Q: Which surface of the Burkholderia immunity protein Imm1 does this nanobody cover?

A: A face made mostly of beta strands, with loops and helical segments around it. Every structure and binding effect discussed here is a computed prediction, not a measurement.

Q: The target sequence is: MQTVKIIKERYIGNRSEITEQQYCDAAQVISAVGEMNGKSCTSVVFSTDEETVFSAGGGDDNRYVAFLAIATDDAFFTLIDPDKPEEECVDLVVGGQRGSYPLRQCVDRETVIQAALHFCHFGKPDPSLNWQEG

The starting nanobody is: QVQLVESGGGMVQPGGSLRLSCAASGFKAHLHEMSWVRRAPGKGPEWVSDIGGRNGIIYYADSVKGRFTISRDNAKNTLYLQMNSLKPEDTALYYCVKSFLLLRSAPESWGQGTQVTVSS

Predicted starting complex, target first:
């Protein structure tokens, strides 16, 4: 079992607060992802000691973007929903900033939780989910 | 490993311009969330500008919109901040920051900073 940190941000007025906790169980992952509300809490990062990270952002209207990077620049994966159109975009607040994201990169909370749990155990993309590499 | 080295600071008169550079090593800067953050005397950190890694989305603080431009040169692995129409309020220590992907407020790495002083 690898060591994983859970890093969250929360905006209080014009200030942000960062909290870090060690991954111990699935309840922490479910809580961390569930706290993203597209407003005051819009990002969560799961990070290993080897610069391998799973990052998720969003939470408005049950929409999230998520990325997985292995050993800094060795590999990069984006979660996708292959049933979504390639050319349509939606606005999300991620990292406290509004941005335009392809709808094809927007997944639901349950998918983010599944990907995060797999990452916390194995440090890799969940092979049962859909990823775009590169 | 990861190293961020800022340069280009100095003293200028109000209305002047400076170009800050951040030489990055140990990672490909264009693939990561990069920011310019400043600390003015007696104030906390202010995120001045951000550039998204793969998505390229650029943000500016309201206090600098229209005056500052963030950019990067992928071949030189270097991040820039062009600062025009400088005001005394822009006086600060400016840092180049590599942030966790999608988590702007949690810097992964900081440079050492370069001082910008705007005074007559």
């Amino acid at each position: 079992m690898q060591t994983v940190k859970i890093i969250k941000e929360r905006y209080i007025g014009n200030r942000s607060e960062i909290t870090e906790q060690q991954y111990c169980d699935a309840a922490q992952v479910i809580s961390a992802v569930g706290e993203m509300n597209g407003k005051s809490c819009t990002s969560v990062v799961f990070s290993t000691d080897e610069e391998t990270v799973f990052s998720a952002g969003g939470g408005d209207d049950n929409r999230y973007v998520a990325f997985l990077a292995i050993a800094t620049d060795d590999a990069f994966f984006t979660l996708i929903d292959p049933d979504k159109p390639e050319e349509e975009c939606v606005d999300l607040v991620v990292g406290g900033q509004r941005g335009s994201y392809p709808l094809r990169q927007c997944v639901d909370r349950e998918t983010v939780i599944q990907a995060a749990l797999h990452f916390c155990h194995f440090g890799k993309p969940d092979p049962s989910l859909n990823w775009q590499e590169g | 490993q990861v190293q961020l080295v800022e340069s280009g600071g100095g003293m200028v008169q109000p209305g002047g311009s400076l170009r800050l550079s951040c030489a990055a090593s140990g990672f490909k800067a264009h693939l990561h969330e990069m920011s310019w953050v400043r600390r003015a005397p007696g104030k906390g950190p202010e995120w001045v500008s951000d550039i998204g890694g793969r998505n390229g989305i650029i943000y500016y603080a309201d206090s600098v919109k229209g005056r500052f431009t963030i950019s990067r040169d992928n071949a030189k692995n270097t991040l820039y901040l062009q600062m025009n129409s400088l005001k005394p309020e822009d006086t600060a220590l400016y840092y180049c920051v590599k942030s966790f992907l999608l988590l702007r407020s949690a810097p992964e790495s900081w440079g050492q900073g370069t001082q910008v002083t705007v005074s007559s």

With each chain numbered sequentially rather than by an antibody scheme, the first replacement is G52I, in CDR2. What does it do to binding?

A: It strengthens predicted binding, so this variant becomes the parent, the design that the next round builds on. Gly52 has no stable contact, whereas isoleucine rests against target Phe67, plausibly covering exposed hydrophobic surface. The pose also shifts: CDR1 leaves target Asp73 for Ala71 and Asp74, so the gain may not be purely local.

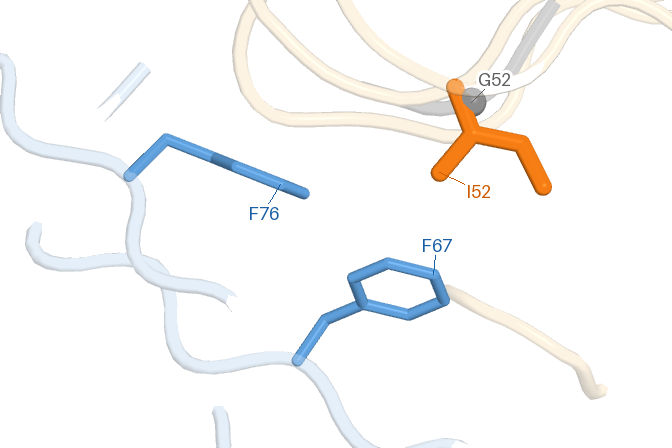
G52I near target Phe67 and Phe76, with the old binder overlaid on the new pose, the old residue gray, the new one orange and target residues blue. The close-ups each come from a single predicted structure, whose polar contacts are dashed; a bond that most other predictions lack is treated as absent in the text.

Q: Does H32Y, in CDR1, do anything to binding at all?

A: Not really; it is predicted to be neutral, and the parent stays. His32 touches and hydrogen-bonds to target Glu51. Tyrosine bonds to the backbone of target Glu50 instead, and binder Lys98 loses its salt bridge to Glu51. These polar arrangements seem roughly equivalent.

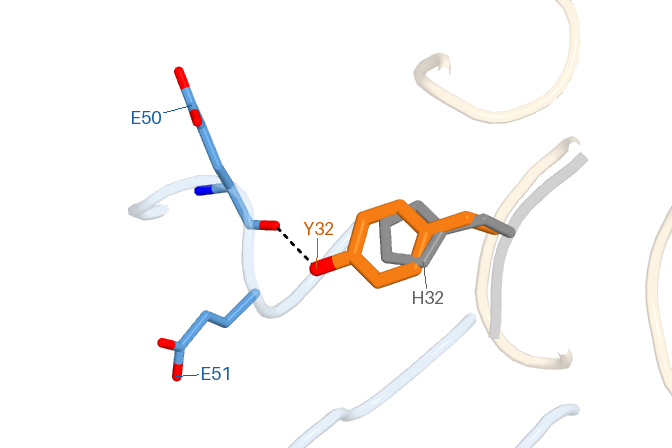
H32Y beside target Glu50 and Glu51.

Q: Should I expect L102G, in CDR3, to leave binding intact or change it?

A: Expect a change for the worse. Leu102 nestles among target Ser55, Ala56, Phe67 and Val94, with a backbone hydrogen bond to Ser43. Glycine presumably leaves that space empty and loosens the loop, but the variant cannot be placed reliably, so its contacts are unknown.

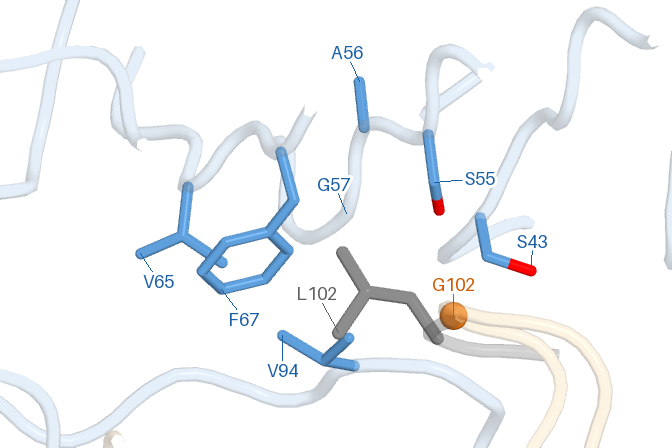
L102G with target Ser43, Ser55, Ala56, Phe67 and Val94.

Q: Is the I57L variant predicted to bind more strongly?

A: No, it appears comparable, so Ile57 stays. In CDR2, isoleucine lies against target Phe67 and Tyr101, while leucine keeps only Tyr101. The branching of this hydrophobic side chain seems to matter little.

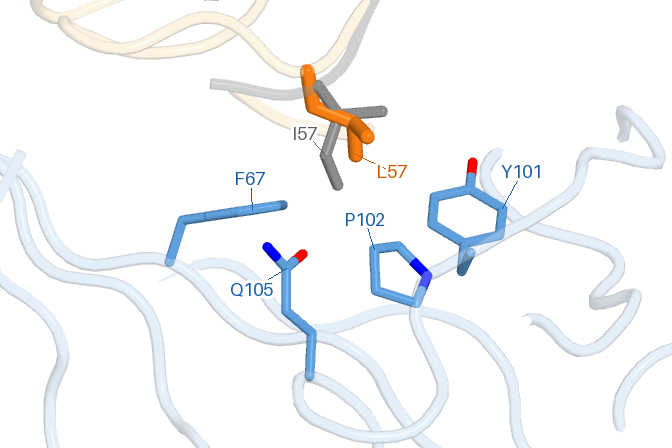
I57L near target Phe67, Tyr101, Pro102 and Gln105.

Q: Does R104K, in CDR3, favor binding or disfavor it?

A: Neither, by the prediction, and the parent is unchanged. Arg104 lies along target Gln97 and hydrogen-bonds to the Val94 backbone. Lysine keeps the Gln97 contact without that bond, while binder Tyr59 picks up target Tyr101. The bond looks dispensable.

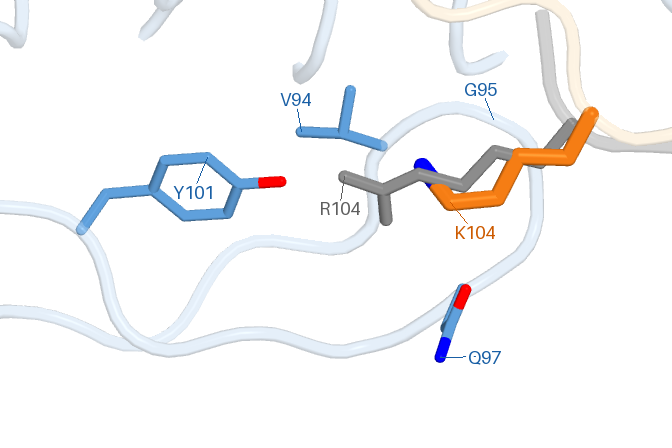
R104K with target Val94, Gly95, Gln97 and Tyr101.

Q: Is the R54G variant going to bind the target worse?

A: No, it is predicted to bind better, and it becomes the parent. Arg54, in CDR2, forms a salt bridge with target Asp74, bonds to its backbone and touches Gly134. Glycine only grazes target Phe76 and Gly134, and binder Lys98 loses its salt bridge to target Glu51. These losses do not explain a gain; perhaps confining a long, charged side chain here costs more than its bonds repay.

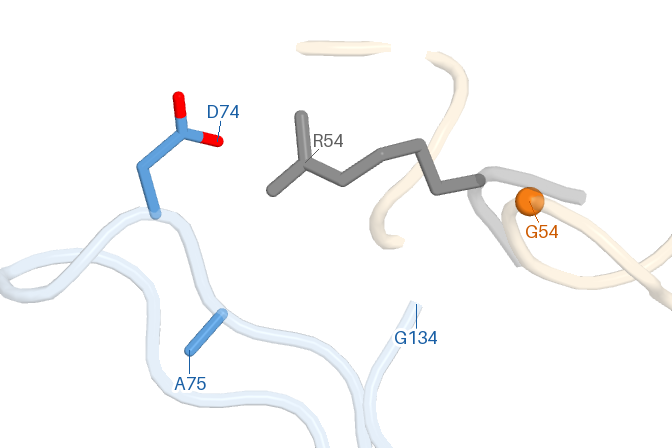
R54G beside target Asp74, Ala75 and Gly134.

Q: What does G54T then do to binding?

A: Nothing notable; modelled binding holds steady, and Gly54 stays. Where glycine hardly reaches target Gly134, threonine contacts it and bonds to its backbone. Meanwhile, binder Leu31 loses target Ala75, and binder Ser105 loses target Glu9. The position apparently accepts either small, uncharged residue.

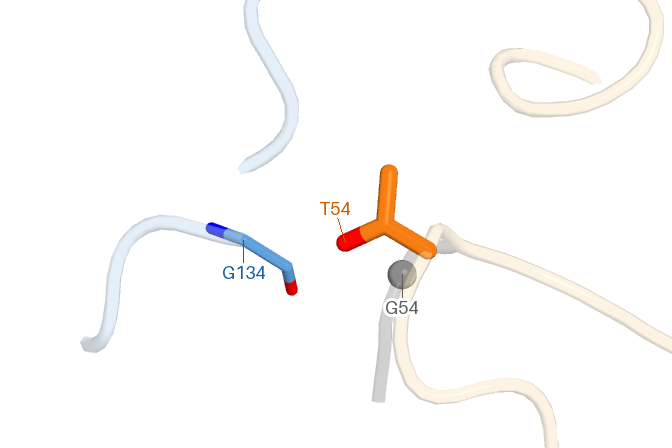
G54T next to target Gly134.

Q: Does L31Y, in CDR1, affect binding at all?

A: Yes, it greatly weakens predicted binding. Leu31 fits against target Ala69, Ala71, Asp74 and Ala75. Tyrosine bonds to the Asp74 backbone and reaches Phe76, but gives up Ala69 and Ala71. Binder His30 also loses its bond to Asp74, and binder Phe100 leaves target Val45. The ring is probably too large for this alanine-rich patch.

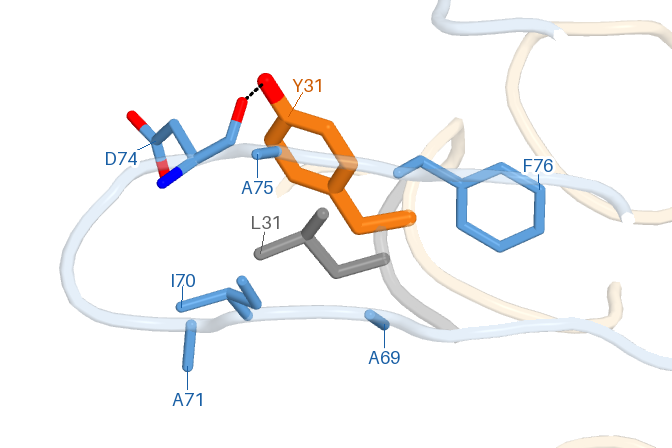
L31Y among target Ala69, Ala71, Asp74, Ala75 and Phe76.

Q: Should I expect binding to stay intact with L101W, in CDR3?

A: No, expect it to worsen. Leu101 contacts target Val53 and Phe76, and its backbone bonds to target Ser55. Tryptophan keeps Val53 and the bond, trading Phe76 for Val45, Phe67 and Ala69. New contacts appear elsewhere, but binder Leu31 loses Ala69 and binder Phe100 loses Val53, suggesting that the large ring displaces its neighbors.

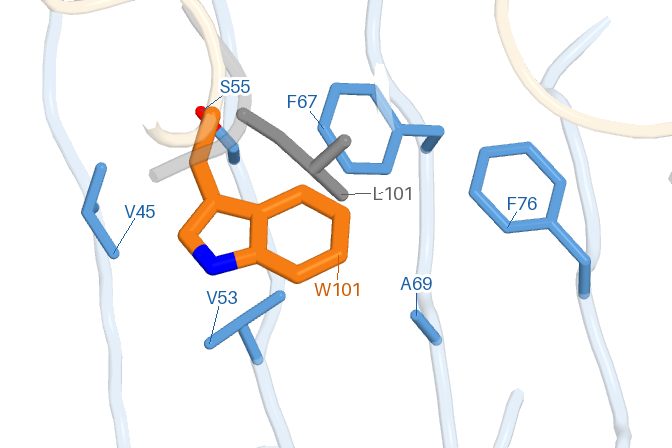
L101W with target Val45, Val53, Ser55, Phe67, Ala69 and Phe76.

Q: Does L101Y favor binding or disfavor it?

A: It strongly disfavors it in the prediction, so Leu101 stays. Tyrosine keeps target Val53 and the backbone bond, but swaps Phe76 for Phe67. Although binder Tyr59 gains contacts, CDR1 loses contacts with target Ala69 and Ala75 and a bond to Asp74. Tyrosine is smaller than tryptophan, so bulk cannot be the whole reason; burying its hydroxyl may add a cost.

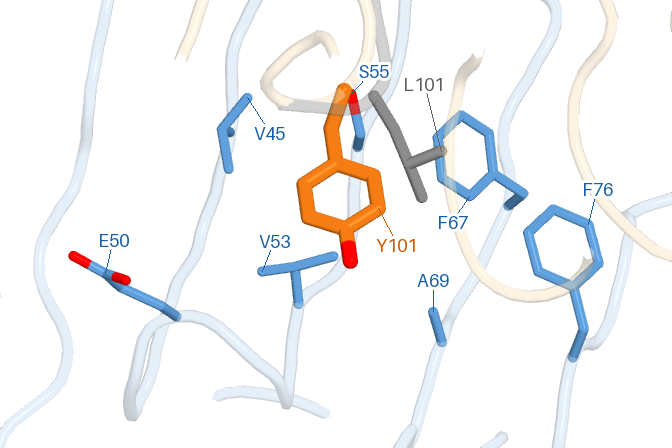
L101Y with target Val53, Ser55, Phe67, Ala69 and Phe76.

Q: Is the I52Y variant going to bind worse?

A: Yes, it is computed to bind worse. Like isoleucine, tyrosine touches target Phe67, and it adds a hydrogen bond to target Tyr101. However, binder Leu31 loses target Asp74 and Ala75, and binder Ser105 loses its bond to target Glu9. With glycine also behind isoleucine, a medium-sized hydrophobic residue seems to fit best.

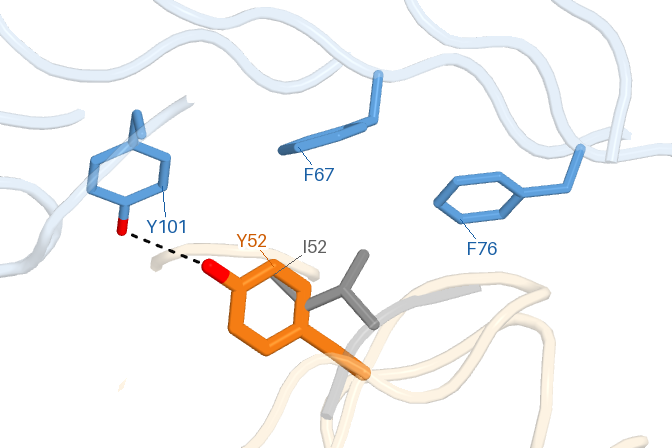
I52Y near target Phe67, Phe76 and Tyr101.

Q: What does N55S, in CDR2, do to binding?

A: It greatly strengthens predicted binding and joins G52I and R54G in the parent. Asn55 merely brushes target Gly134, whereas serine settles against target Phe67 and Phe76 and makes a backbone hydrogen bond to Gln105. Binder His30, Ile57 and Tyr59 gain contacts, while Lys28 and Ser105 lose some. The shorter side chain may let the loop sit closer.

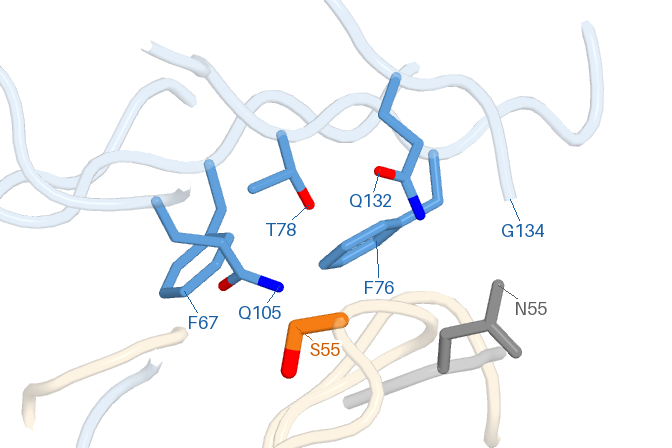
N55S with target Phe67, Phe76, Gln105 and Gly134.

Q: Does L102F do anything to binding?

A: Yes, it is predicted to weaken it. Phenylalanine keeps leucine's contacts and adds target Gly57, Val65 and Tyr101, so the contacts alone do not explain the drop. Since glycine also fares worse, this hollow may need filling yet be too tight for a ring.

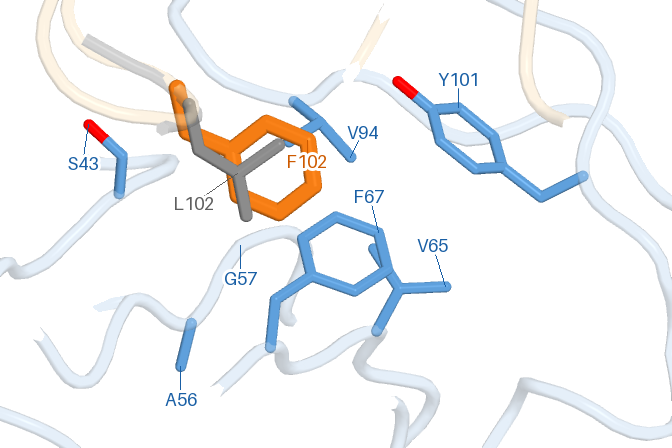
L102F among target Gly57, Val65, Phe67, Val94 and Tyr101.

Q: Should I expect R104T to leave binding intact or change it?

A: Expect it to stay intact; the parent keeps Arg104. Here arginine hydrogen-bonds to target Gln97 and the Val94 backbone, while threonine makes no lasting contact. Together with the lysine round, this suggests that these bonds add little, perhaps because water can replace them.

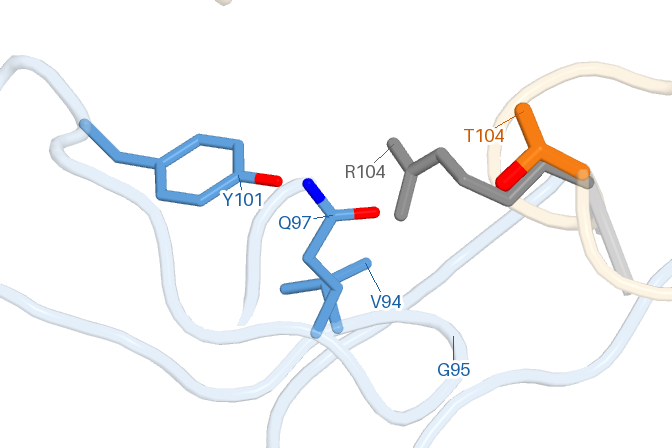
R104T near target Val94, Gly95 and Gln97.

Q: Is the Y59F variant predicted to bind more strongly?

A: No, it looks comparable and is not carried forward. Tyr59, in CDR2, touches and hydrogen-bonds to target Gln97. Without the hydroxyl, the ring lies against target Gly99, Ser100 and Tyr101, and binder Arg104 loses its bond to target Val94. The new packing may offset the lost bonds.

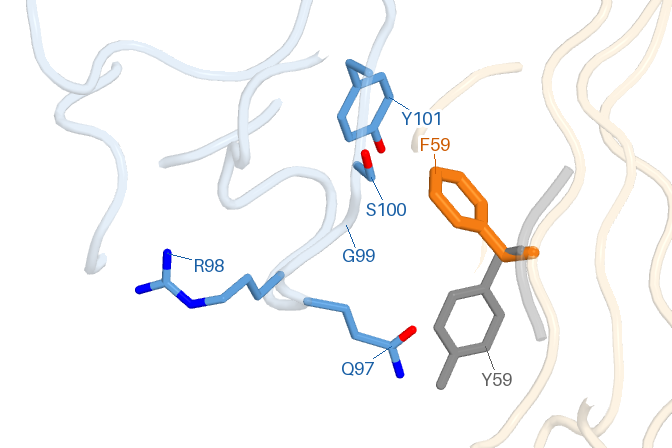
Y59F beside target Gln97, Gly99, Ser100 and Tyr101.

Q: Does F100Y, in CDR3, favor binding or disfavor it?

A: Neither, it seems from the prediction, so Phe100 stays. Both rings cover target Ile7, Val45 and Val53, with tyrosine touching Ser47 in place of Glu50. The shared hydrophobic contact is probably what counts.

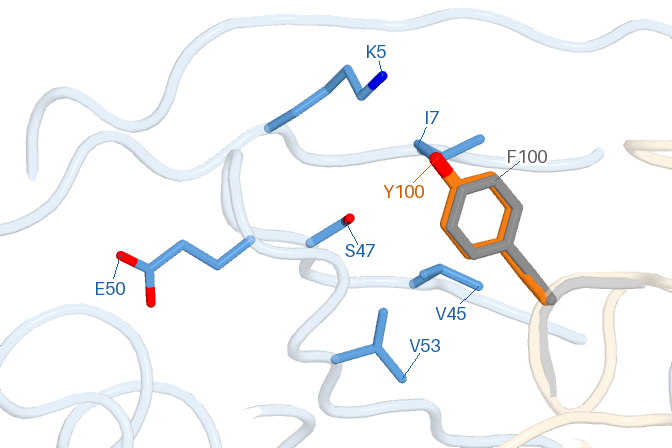
F100Y with target Ile7, Val45, Ser47, Glu50 and Val53.

Q: Is the L103N variant going to bind worse?

A: Yes, it is expected to. Leu103, in CDR3, rests on target Glu9 and Val45, while asparagine only skims them and nearby Ile7, Ile18 and Ser43. A polar amide is likely a poor match for this largely hydrophobic patch.

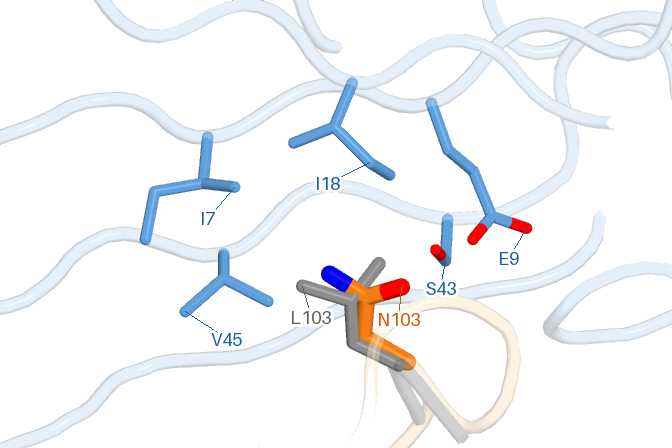
L103N near target Ile7, Glu9, Ile18, Ser43 and Val45.

Q: Which design ranks best overall?

A: The one carrying G52I, R54G and N55S. It is predicted to bind far better than the start, with a confidently modelled interface.

Its sequence is: QVQLVESGGGMVQPGGSLRLSCAASGFKAHLHEMSWVRRAPGKGPEWVSDIIGGSGIIYYADSVKGRFTISRDNAKNTLYLQMNSLKPEDTALYYCVKSFLLLRSAPESWGQGTQVTVSS

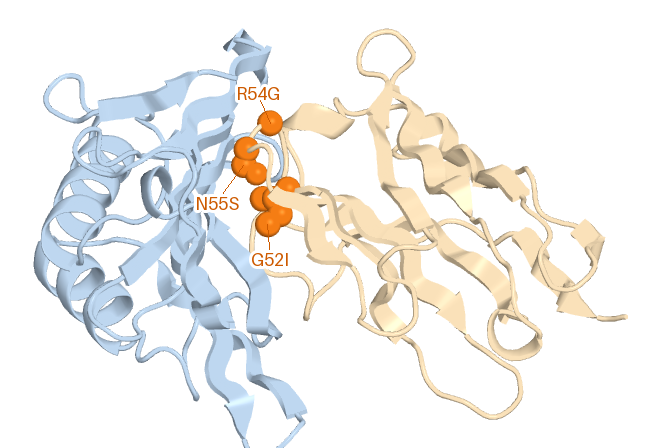
The whole final complex, with the target pale blue, the binder pale orange and side chains that differ from the start as orange spheres.

Q: What does this target want from a binder?

A: The predictions favor hydrophobic side chains of the right size. In CDR3, that means phenylalanine or tyrosine at 100 and leucines at 101, 102 and 103, covering target Val45, Val53, Phe67 and Val94 while the backbone bonds to target Ser43 and Ser55. In CDR1, Leu31 suits the target's alanine patch. In CDR2, they favor Ile52 against target Phe67, glycine or threonine at 54, and serine at 55 beside target Phe67 and Phe76. Binder positions 32, 57, 59 and 104 tolerate the replacements tried.

They disfavor tyrosine at binder positions 31 and 52, aromatic rings at 101 and 102, glycine at 102, arginine at 54, and asparagine at 55 or 103. On this surface, a snug fit appears to do more for predicted binding than extra bulk or an added side-chain hydrogen bond.